Q: The target is the biotinylated protein TB7.3 from Mycobacterium tuberculosis: AEDVRAEIVASVLEVVVNEGDQIDKGDVVVLLESMKMEIPVLAEAAGTVSKVAVSVGDVIQAGDLIAVIS

The starting antibody Fv, numbered sequentially along each chain, is: VH: QVQLVQSGAEVKKPGASVKVSCKGSGYIFTYLSIHWVRQAPGQRLEWIGEIDPQDGETKYNQKFKGRVTLTVDISASTAYMELSSLRSEDTAVYYCARQLKRGGIRLLDIWGQGTLVTVSS VL: DVVMTQSPLSLPVTPGEPASISCRSSQSLLLSNGRNSLNWYLQKPGQSPQLLIYGASNRFSGVPDRFSGSGSGTDFTLKISRVEAEDVGVYYCMQKDEDSGTFGQGTKVEIK

Co-folded model of the target and the binder:
């Protein structure tokens, strides 16, 4: 399983995946914004999205869980 | 706020080369591939190739292989397309576009404004 | 190489009426995950292309719900339920696999 976590403080612009989705390496999981820059968060491996831990508009911190891919 | 801004129009003679730039802003440039697409007057869109800015890996439409070179300057957040041995049929508007991958689907969500390249004697 | 064929190539429409555009691929676009690598773009007069539909049927962010896509494998359709004046332009289907990409010929939608 892969835990997808924020690397910096950011707000969530878009949640691209839903629980149950099949995704590939390099697929966008969420789009974040930090310091007026869009930061795409990409899956590092293929799998099924088993959990989505964020919603549009959330402000998240470095290390916060975004999603789990199994 | 995310945008791709391309260099200005070019007029070239047959046999010359042209290099078009595409500067990305408002996003992490190295995270997403840049594609190049052209459109000759009255013609369909035509995919030229793509480059991954992180490692410089390129893929080309076979039609253009040998004449096109895609590069990036990461420090300038800028992609380049160079097309050599120009002919009159290369007259077209050249677009850059960035790729997102969603659910395994490669899609082009942000496009540059286009660069007209005219090849005439 | 994959050949993408659109019909019709020209589609004059009356505002408020539906429009339908067909796209056929010479090879199946169905991926192993059950999705199709087929996207629809609109190029309005004088503008760069803009993404409308990805994966055959998913509306991209900000695209009005009067646009819908359907189909699988080799046959795909874009529908506009009620055409508006702002919908004029050339519609392109596009396949993109890992190594190549191909656009259809385009369908010019215009108000008659």
């Amino acid at each position: 399983a892969e835990d997808v976590r924020a690397e910096i403080v950011a707000s969530v612009l878009e949640v691209v995946v839903n629980e149950g989705d099949q995704i590939d390496k390099g697929d966008v999981v969420v789009l974040l914004e930090s310091m007026k820059m869009e930061i795409p968060v990409l899956a590092e491996a293929a799998g099924t999205v088993s959990k989505v831990a964020v919603s549009v508009g959330d402000v998240i911190q470095a290390g916060d869980l975004i999603a789990v891919i199994s | 706020q995310v945008q791709l801004v391309q260099s200005g129009a070019e007029v070239k003679k047959p046999g010359a080369s042209v290099k078009v730039s595409c500067k990305g802003s408002g996003y992490i440039f190295t995270y997403l591939s840049i594609h190049w697409v052209r459109q000759a007057p009255g013609q369909r869109l035509e995919w030229i190739g793509e480059i991954d800015p992180q490692d410089g890996e390129t893929k080309y439409n076979q039609k253009f292989k040998g004449r096109v070179t895609l590069t990036v300057d990461i420090s300038a957040s800028t992609a380049y397309m160079e097309l050599s041995s120009l002919r009159s049929e290369d007259t077209a508007v050249y677009y850059c576009a960035r790729q997102l991958k969603r659910g395994g689907i490669r899609l082009l969500d942000i496009w540059g404004q286009g660069t007209l390249v005219t090849v005439s004697s | 190489d994959v050949v993408m064929t659109q019909s019709p190539l020209s589609l004059p429409v009356t505002p408020g009426e539906p429009a339908s555009i067909s796209c056929r691929s010479s090879q199946s676009l169905l991926l192993s995950n059950g999705r199709n690598s087929l996207n629809w773009y609109l190029q309005k007069p004088g503008q760069s292309p803009q993404l409308l539909i990805y994966g055959a049927s998913n509306r991209f962010s900000g695209v009005p719900d009067r646009f819908s896509g359907s189909g699988s494998g080799t046959d795909f359709t874009l529908k506009i339920s009620r055409v508006e004046a702002e919908d004029v332009g050339v519609y392109y289907c596009m396949q993109k696999d890992e190594d190549s990409g191909t656009f259809g010929q385009g369908t010019k939608v215009e108000i008659k």

A: All structures and binding effects discussed here are computed predictions, not measurements.

Q: Is my colleague right that combining VH glycine 26 to tyrosine, tyrosine 31 to methionine and arginine 98 to histidine gives poorer binding than the starting reference?

A: Yes, predicted binding is far poorer. VH His98 loses arginine's salt bridge to target Glu38, and the like-charged VH Asp109 now lies near that glutamate. VH Tyr26 keeps the backbone hydrogen bond to Glu38, while VH Met31 packs against target Pro40 and Leu42. Charge repulsion plausibly contributes, but no single mutation can be blamed.

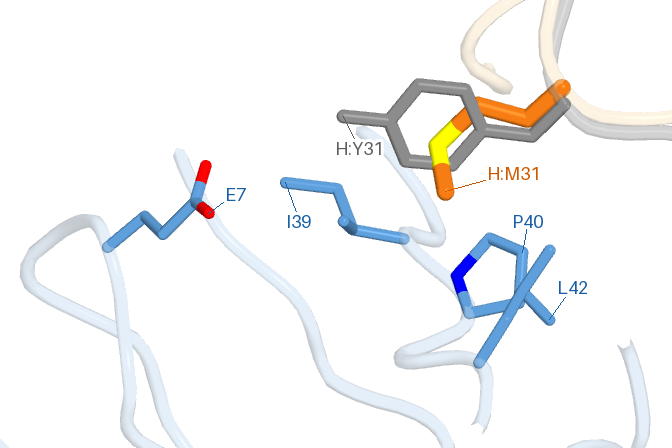
VH tyrosine 31 to methionine, with the old side chain gray, the new one orange, and target Glu7, Ile39, Pro40 and Leu42 blue. The close-ups each come from a single predicted structure, whose polar contacts are dashed; a bond that most other predictions lack is treated as absent in the text.

Q: Is binding preserved, improved or reduced following VH tyrosine 31 to isoleucine?

A: Preserved, in the prediction, so the reference stays. This CDR-H1 residue rests against target Pro40 either way, suggesting that a nonpolar contact suffices without an aromatic ring. Nearby VH Ile28 loses its contacts with target Glu38 and Ile39, while VH Gln1 gains a hydrogen bond to target Glu33.

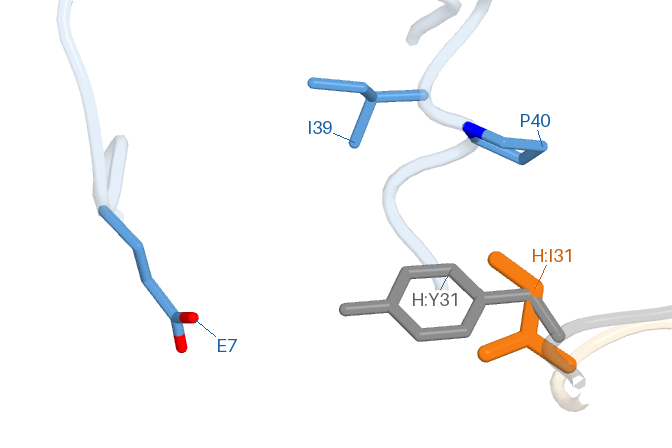
VH tyrosine 31 to isoleucine, beside target Glu7, Ile39 and Pro40.

Q: What do VH isoleucine 28 to asparagine, isoleucine 105 to threonine and leucine 108 to alanine together do to the strength of the complex?

A: They are predicted to weaken it greatly. In CDR-H1, Asn28 keeps the backbone hydrogen bond to target Glu38 but gives up isoleucine's packing against target Ile39. The two CDR-H3 positions have no stable target contact before or after. Lost packing or an altered loop shape could be responsible.

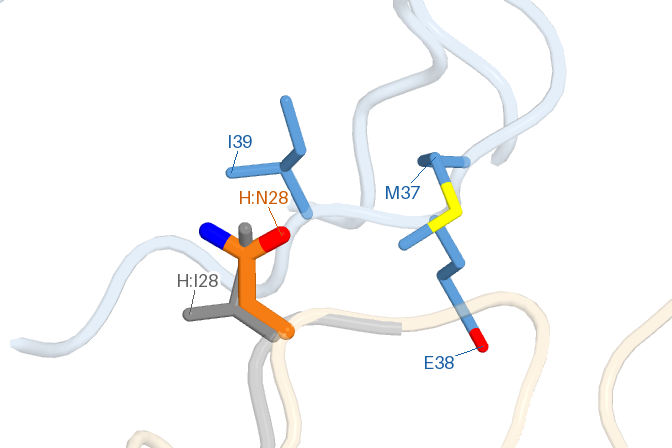
VH isoleucine 28 to asparagine, beside target Met37, Glu38 and Ile39.

Q: Is the interaction likely to be reinforced by VH tyrosine 27 to asparagine and arginine 98 to methionine, plus VL arginine 35 to methionine?

A: No, it is predicted to be severely undermined. In the reference, VH Tyr27 lies against target Glu38, VH Arg98 pairs with that same acid, and VL Arg35 in CDR-L1 pairs with target Asp21. Methionine can form neither salt bridge, but the mutant cannot be placed reliably on the target, so its contacts are unknown.

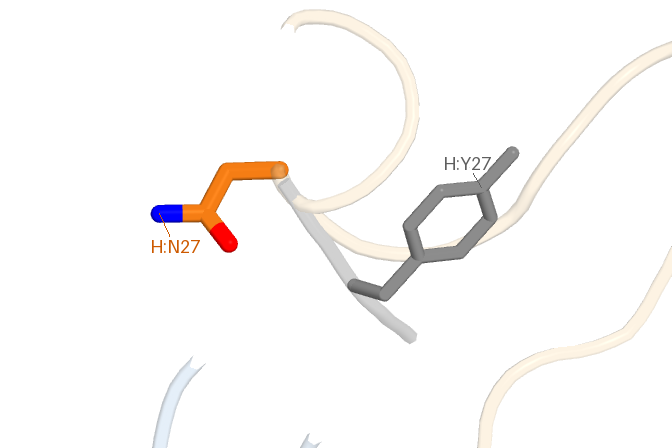
VH tyrosine 27 to asparagine, with the old binder overlaid on the new pose and no target residue close enough to draw.

Q: Does VH leucine 108 to alanine alone weaken or strengthen binding?

A: Neither; computed binding is steady, and the mutation is not kept. Neither side chain holds a contact with the target. This suggests that the earlier triple mutant containing it suffers from its changes at VH 28 or 105, or from the combination.

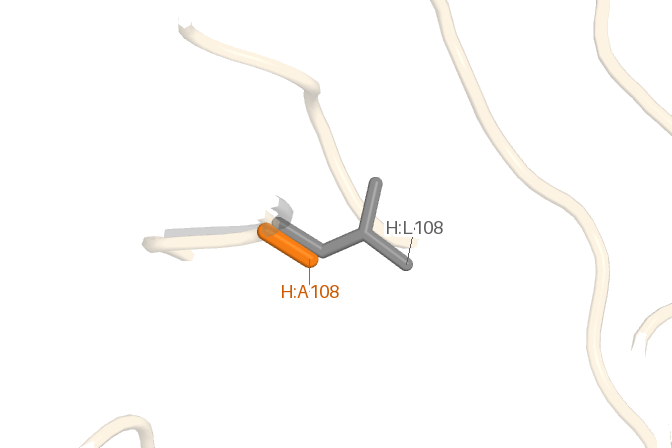
VH leucine 108 to alanine, with no target residue close enough to draw.

Q: Is the VH tyrosine 31 to aspartate mutant predicted to improve on the reference?

A: No, it is a large predicted step backward. VH Asp31 only grazes target Pro40 and Leu42. The backbone bond from VH Ile28 to target Glu38 also goes, as does the salt bridge from VL Arg35 to target Asp21. Since isoleucine is tolerated here, the likely problem is placing a short, charged side chain against a nonpolar patch.

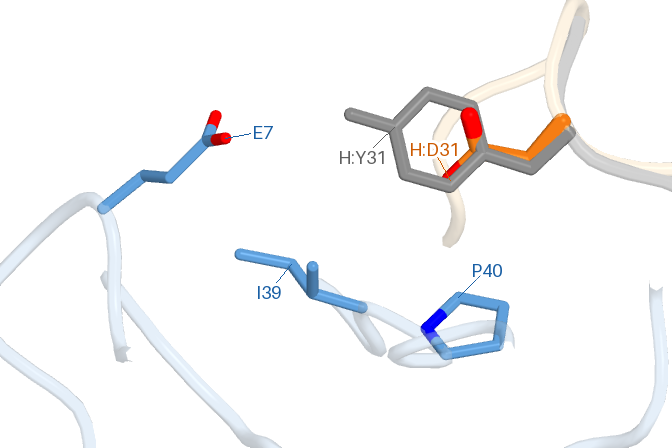
VH tyrosine 31 to aspartate, beside target Glu7, Ile39 and Pro40.

Q: Is it true, as my colleague thinks, that the VH leucine 100 to methionine mutant binds more poorly?

A: No, it is predicted to bind slightly more strongly, and it becomes the reference. In CDR-H3, Met100 retains leucine's packing against target Val28 and also reaches target Leu31. The flexible side chain may fit these nonpolar strand residues a little more comfortably than branched leucine.

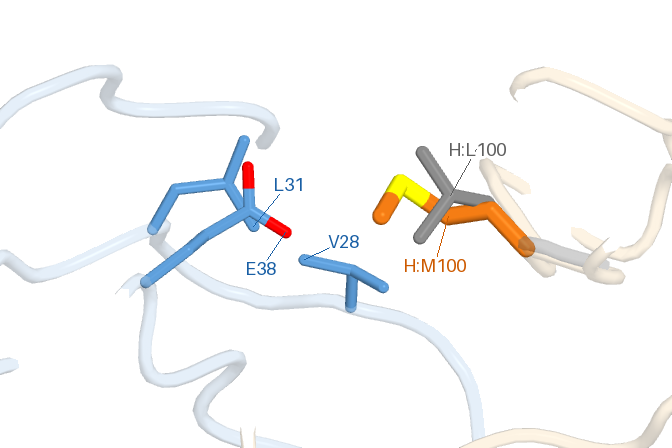
VH leucine 100 to methionine, beside target Val28, Leu31 and Glu38.

Q: Is binding preserved, improved or reduced after VH glycine 26 to lysine and glycine 104 to lysine, with VL arginine 35 to histidine?

A: Sharply reduced, as modelled. VH Lys26 keeps the backbone bond to target Glu38. VH Lys104 trades a backbone hydrogen bond to target Asp27 for a salt bridge with target Asp24, while VL His35 only brushes target Asp21, arginine's former partner. VH Lys101 also loses its bond to the backbone of target Lys25. The three mutations' effects cannot be separated.

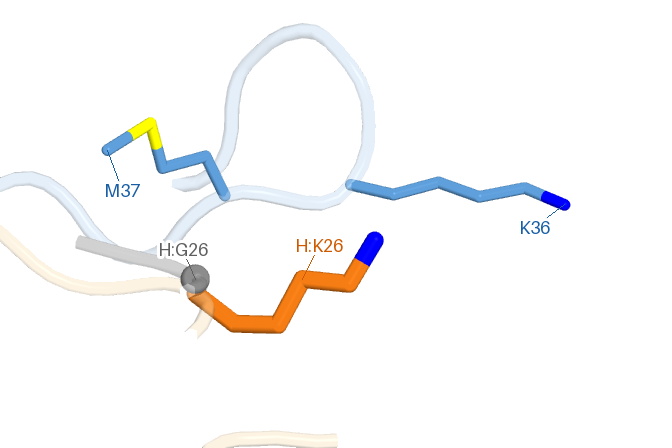
VH glycine 26 to lysine, beside target Lys36 and Met37.

Q: What happens to the strength of the complex with VH isoleucine 28 to proline, tyrosine 31 to isoleucine and glutamine 54 to glutamate?

A: Predicted strength rises, and all three mutations join the reference. VH Pro28 packs against target Ile39, which Ile28 only skims in the preceding reference. VH Ile31 maintains the contact with target Pro40, and position 54 in CDR-H2 has no lasting contact either way. Proline may stiffen CDR-H1 in a useful shape, though its contribution is not isolated.

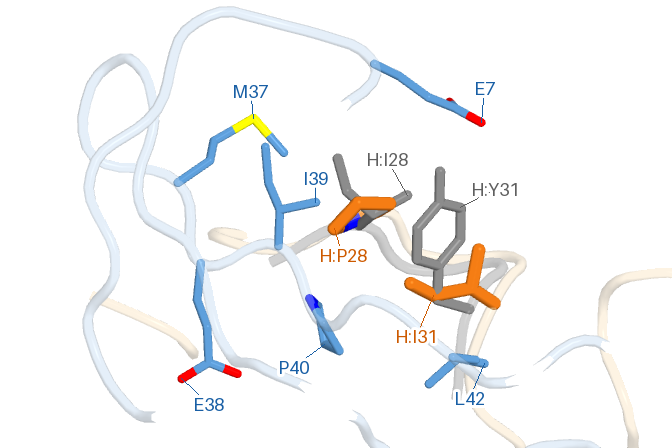
VH isoleucine 28 to proline and tyrosine 31 to isoleucine, near target Met37, Glu38, Ile39 and Pro40.

Q: Is VH lysine 101 to alanine likely to reinforce the interaction?

A: No, it is expected to leave binding as it is, and lysine stays. This CDR-H3 position loses a salt bridge to target Asp27 and a hydrogen bond to the backbone of target Lys25. Alanine still touches Asp27 and pairs backbone to backbone with target Val28, so the main chain may matter more than the charge.

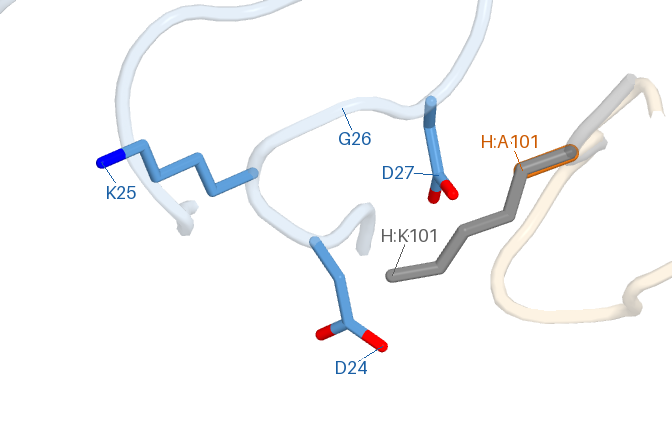
VH lysine 101 to alanine, beside target Asp24, Lys25, Gly26 and Asp27.

Q: Does VH glycine 26 to isoleucine weaken or strengthen binding?

A: It greatly weakens predicted binding. This CDR-H1 glycine bonds to the backbone of target Glu38, whereas the mutant has no trustworthy bound arrangement to inspect. Glycine may allow a backbone shape or close approach that larger residues hinder, which also fits the poor results of the mutants carrying tyrosine or lysine here.

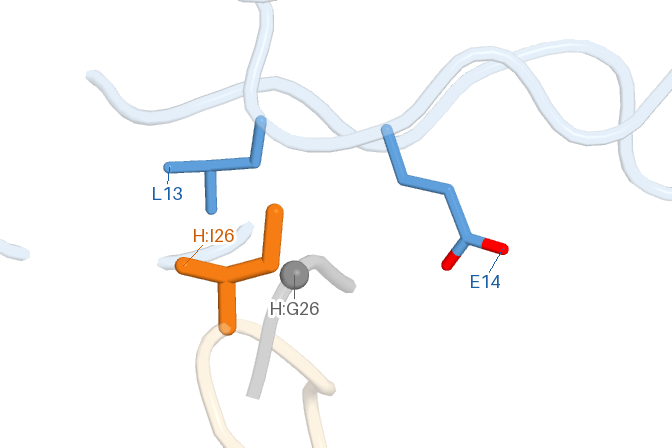
VH glycine 26 to isoleucine, with the old binder overlaid on the new pose and target Leu13 and Glu14 drawn.

Q: Would VL glutamate 98 to aspartate be an improvement on the reference?

A: No, the two are predicted to be roughly equal, and glutamate stays. Neither acid at this CDR-L3 position engages the target consistently. VH Met100 picks up a contact with target Pro40, without evident benefit.

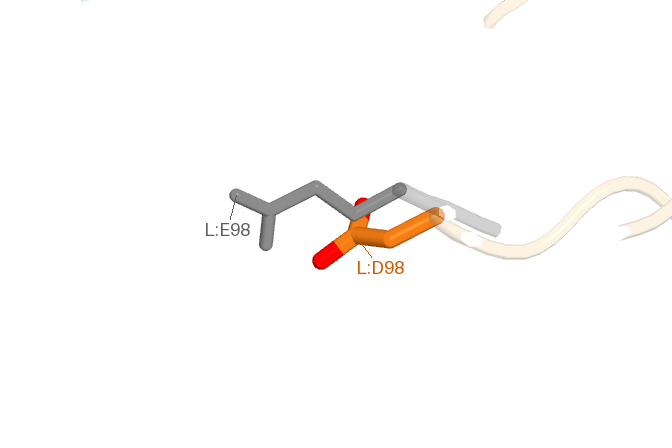
VL glutamate 98 to aspartate, with no target residue close enough to draw.

Q: My colleague expects poorer binding from VH tyrosine 27 to histidine. Is that so?

A: Yes, computed binding is far poorer. Both rings make only glancing contact with target Met37 and Glu38, so the local contacts do not explain it. Farther away, VL Arg35 loses its salt bridge to target Asp21, and VH Lys101 stops packing against target Asp27. Tyrosine may support CDR-H1 and thereby the seating of the whole antibody.

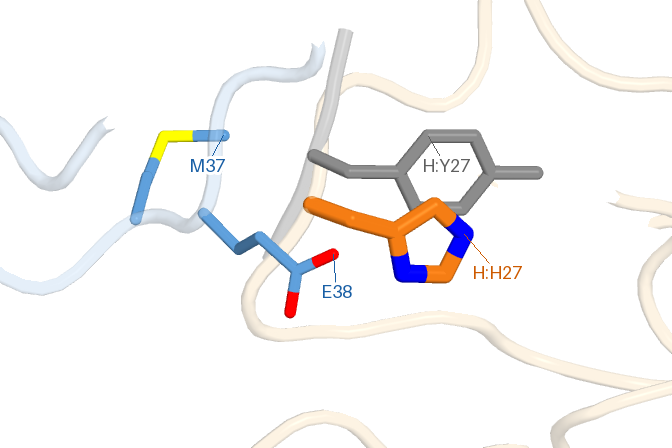
VH tyrosine 27 to histidine, beside target Met37 and Glu38.

Q: Does VH lysine 101 to arginine preserve, improve or reduce binding?

A: It preserves predicted binding, leaving the reference unchanged. Arginine keeps the salt bridge to target Asp27 and the bonds to target Lys25 and Val28, and adds a salt bridge to target Asp24. With alanine also comparable, salt bridges from this position seem to bring little net gain, perhaps because water competes for the charges.

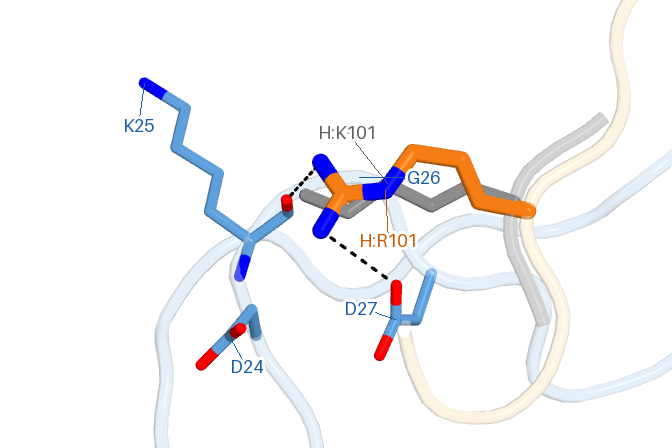
VH lysine 101 to arginine, beside target Asp24, Lys25, Gly26 and Asp27.

Q: What do VH proline 28 to threonine and isoleucine 31 to alanine, with VL lysine 96 to valine, do to the complex?

A: Nothing notable to its predicted strength, and none is kept. VH Thr28 replaces packing against target Ile39 with hydrogen bonds to the backbone of target Glu38. VH Ala31 still meets target Pro40, now joined by VH Leu32, while VL position 96 has no stable contact either way. The new contacts may offset the lost packing.

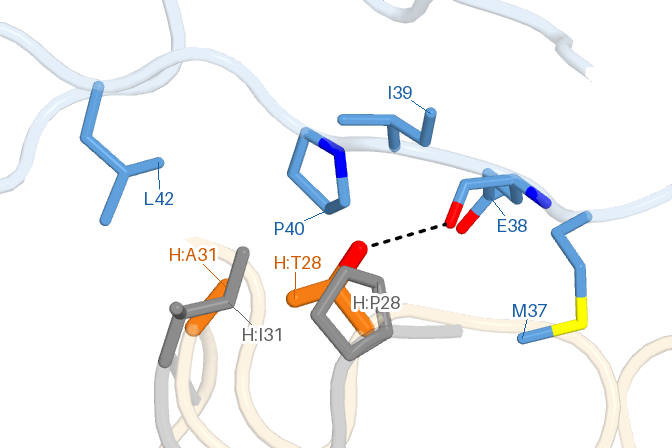
VH proline 28 to threonine and isoleucine 31 to alanine, near target Glu38, Ile39 and Pro40.

Q: Is the interaction likely to be reinforced by VH glycine 104 to serine?

A: Yes, slightly, according to the prediction, and this mutant becomes the reference. In CDR-H3, Ser104 keeps glycine's backbone hydrogen bond to target Asp27 and adds side-chain bonds to target Asp24 and Asp27. A small hydroxyl donor appears to suit this acidic loop, adding bonds without displacing the main chain.

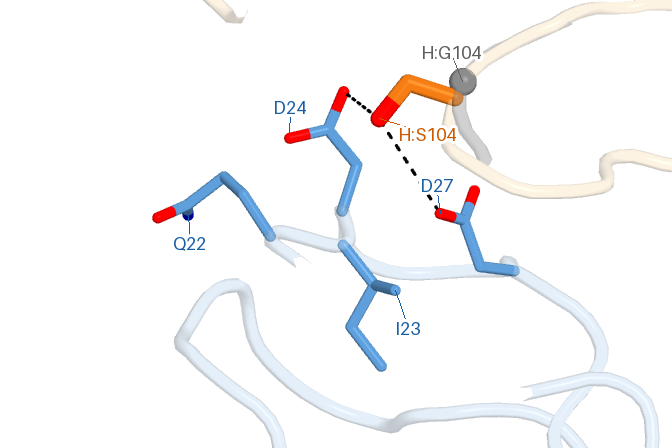
VH glycine 104 to serine, beside target Gln22, Ile23, Asp24 and Asp27.

Q: Does VH methionine 100 to serine weaken or strengthen binding?

A: Neither; modelled binding holds steady, and methionine stays. Serine scarcely reaches target Val28, where methionine packs. VH Ser104 loses its side-chain bond to target Asp27 as VH Gly103 gains a backbone bond to it. Nonpolar bulk at VH 100 therefore seems dispensable, despite methionine's small edge over leucine.

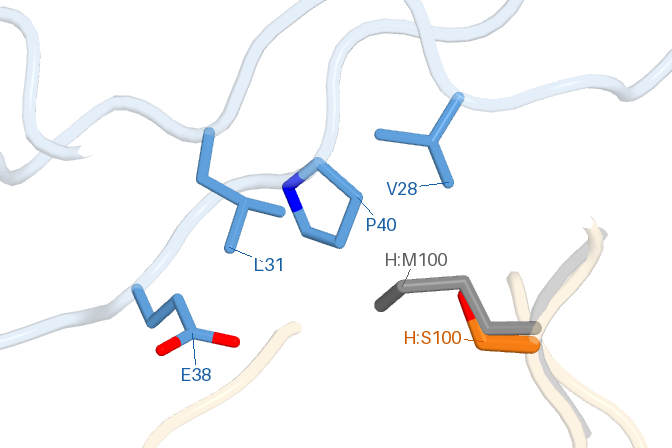
VH methionine 100 to serine, beside target Val28, Leu31, Glu38 and Pro40.

Q: Which design is best overall?

A: It carries VH isoleucine 28 to proline, tyrosine 31 to isoleucine, glutamine 54 to glutamate, leucine 100 to methionine and glycine 104 to serine. Its interface is confidently modelled, and its predicted binding is far better than the starting design's. Its sequence is: VH: QVQLVQSGAEVKKPGASVKVSCKGSGYPFTILSIHWVRQAPGQRLEWIGEIDPEDGETKYNQKFKGRVTLTVDISASTAYMELSSLRSEDTAVYYCARQMKRGSIRLLDIWGQGTLVTVSS VL: DVVMTQSPLSLPVTPGEPASISCRSSQSLLLSNGRNSLNWYLQKPGQSPQLLIYGASNRFSGVPDRFSGSGSGTDFTLKISRVEAEDVGVYYCMQKDEDSGTFGQGTKVEIK

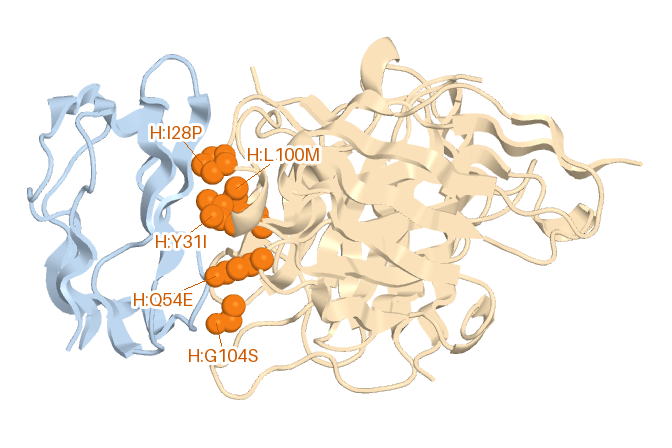
The whole final complex, with the target pale blue, the binder pale orange and side chains that differ from the start as orange spheres.

Q: What does this target want from a binder?

A: The predictions favor backbone pairing with two target strands, from VH Gly26 to target Glu38 and from VH 101 to target Val28. Along the first, they favor glycine at VH 26, tyrosine at VH 27 and a nonpolar side chain at VH 31 against target Pro40. VH Pro28 packs against target Met37 and Ile39, though threonine is comparable in one combination.

The target's acids are met by arginines: Glu38 by VH Arg98, Glu14 by VH Arg102 and Asp21 by VL Arg35, although none is tested alone. A small hydrogen-bond donor at VH 104 is slightly favored beside target Asp24 and Asp27, while VH 100 and 101 tolerate quite different side chains.

The predictions argue against bulk at VH 26, histidine at VH 27 and aspartate at VH 31, and, less directly, against removing VH Arg98 or VL Arg35.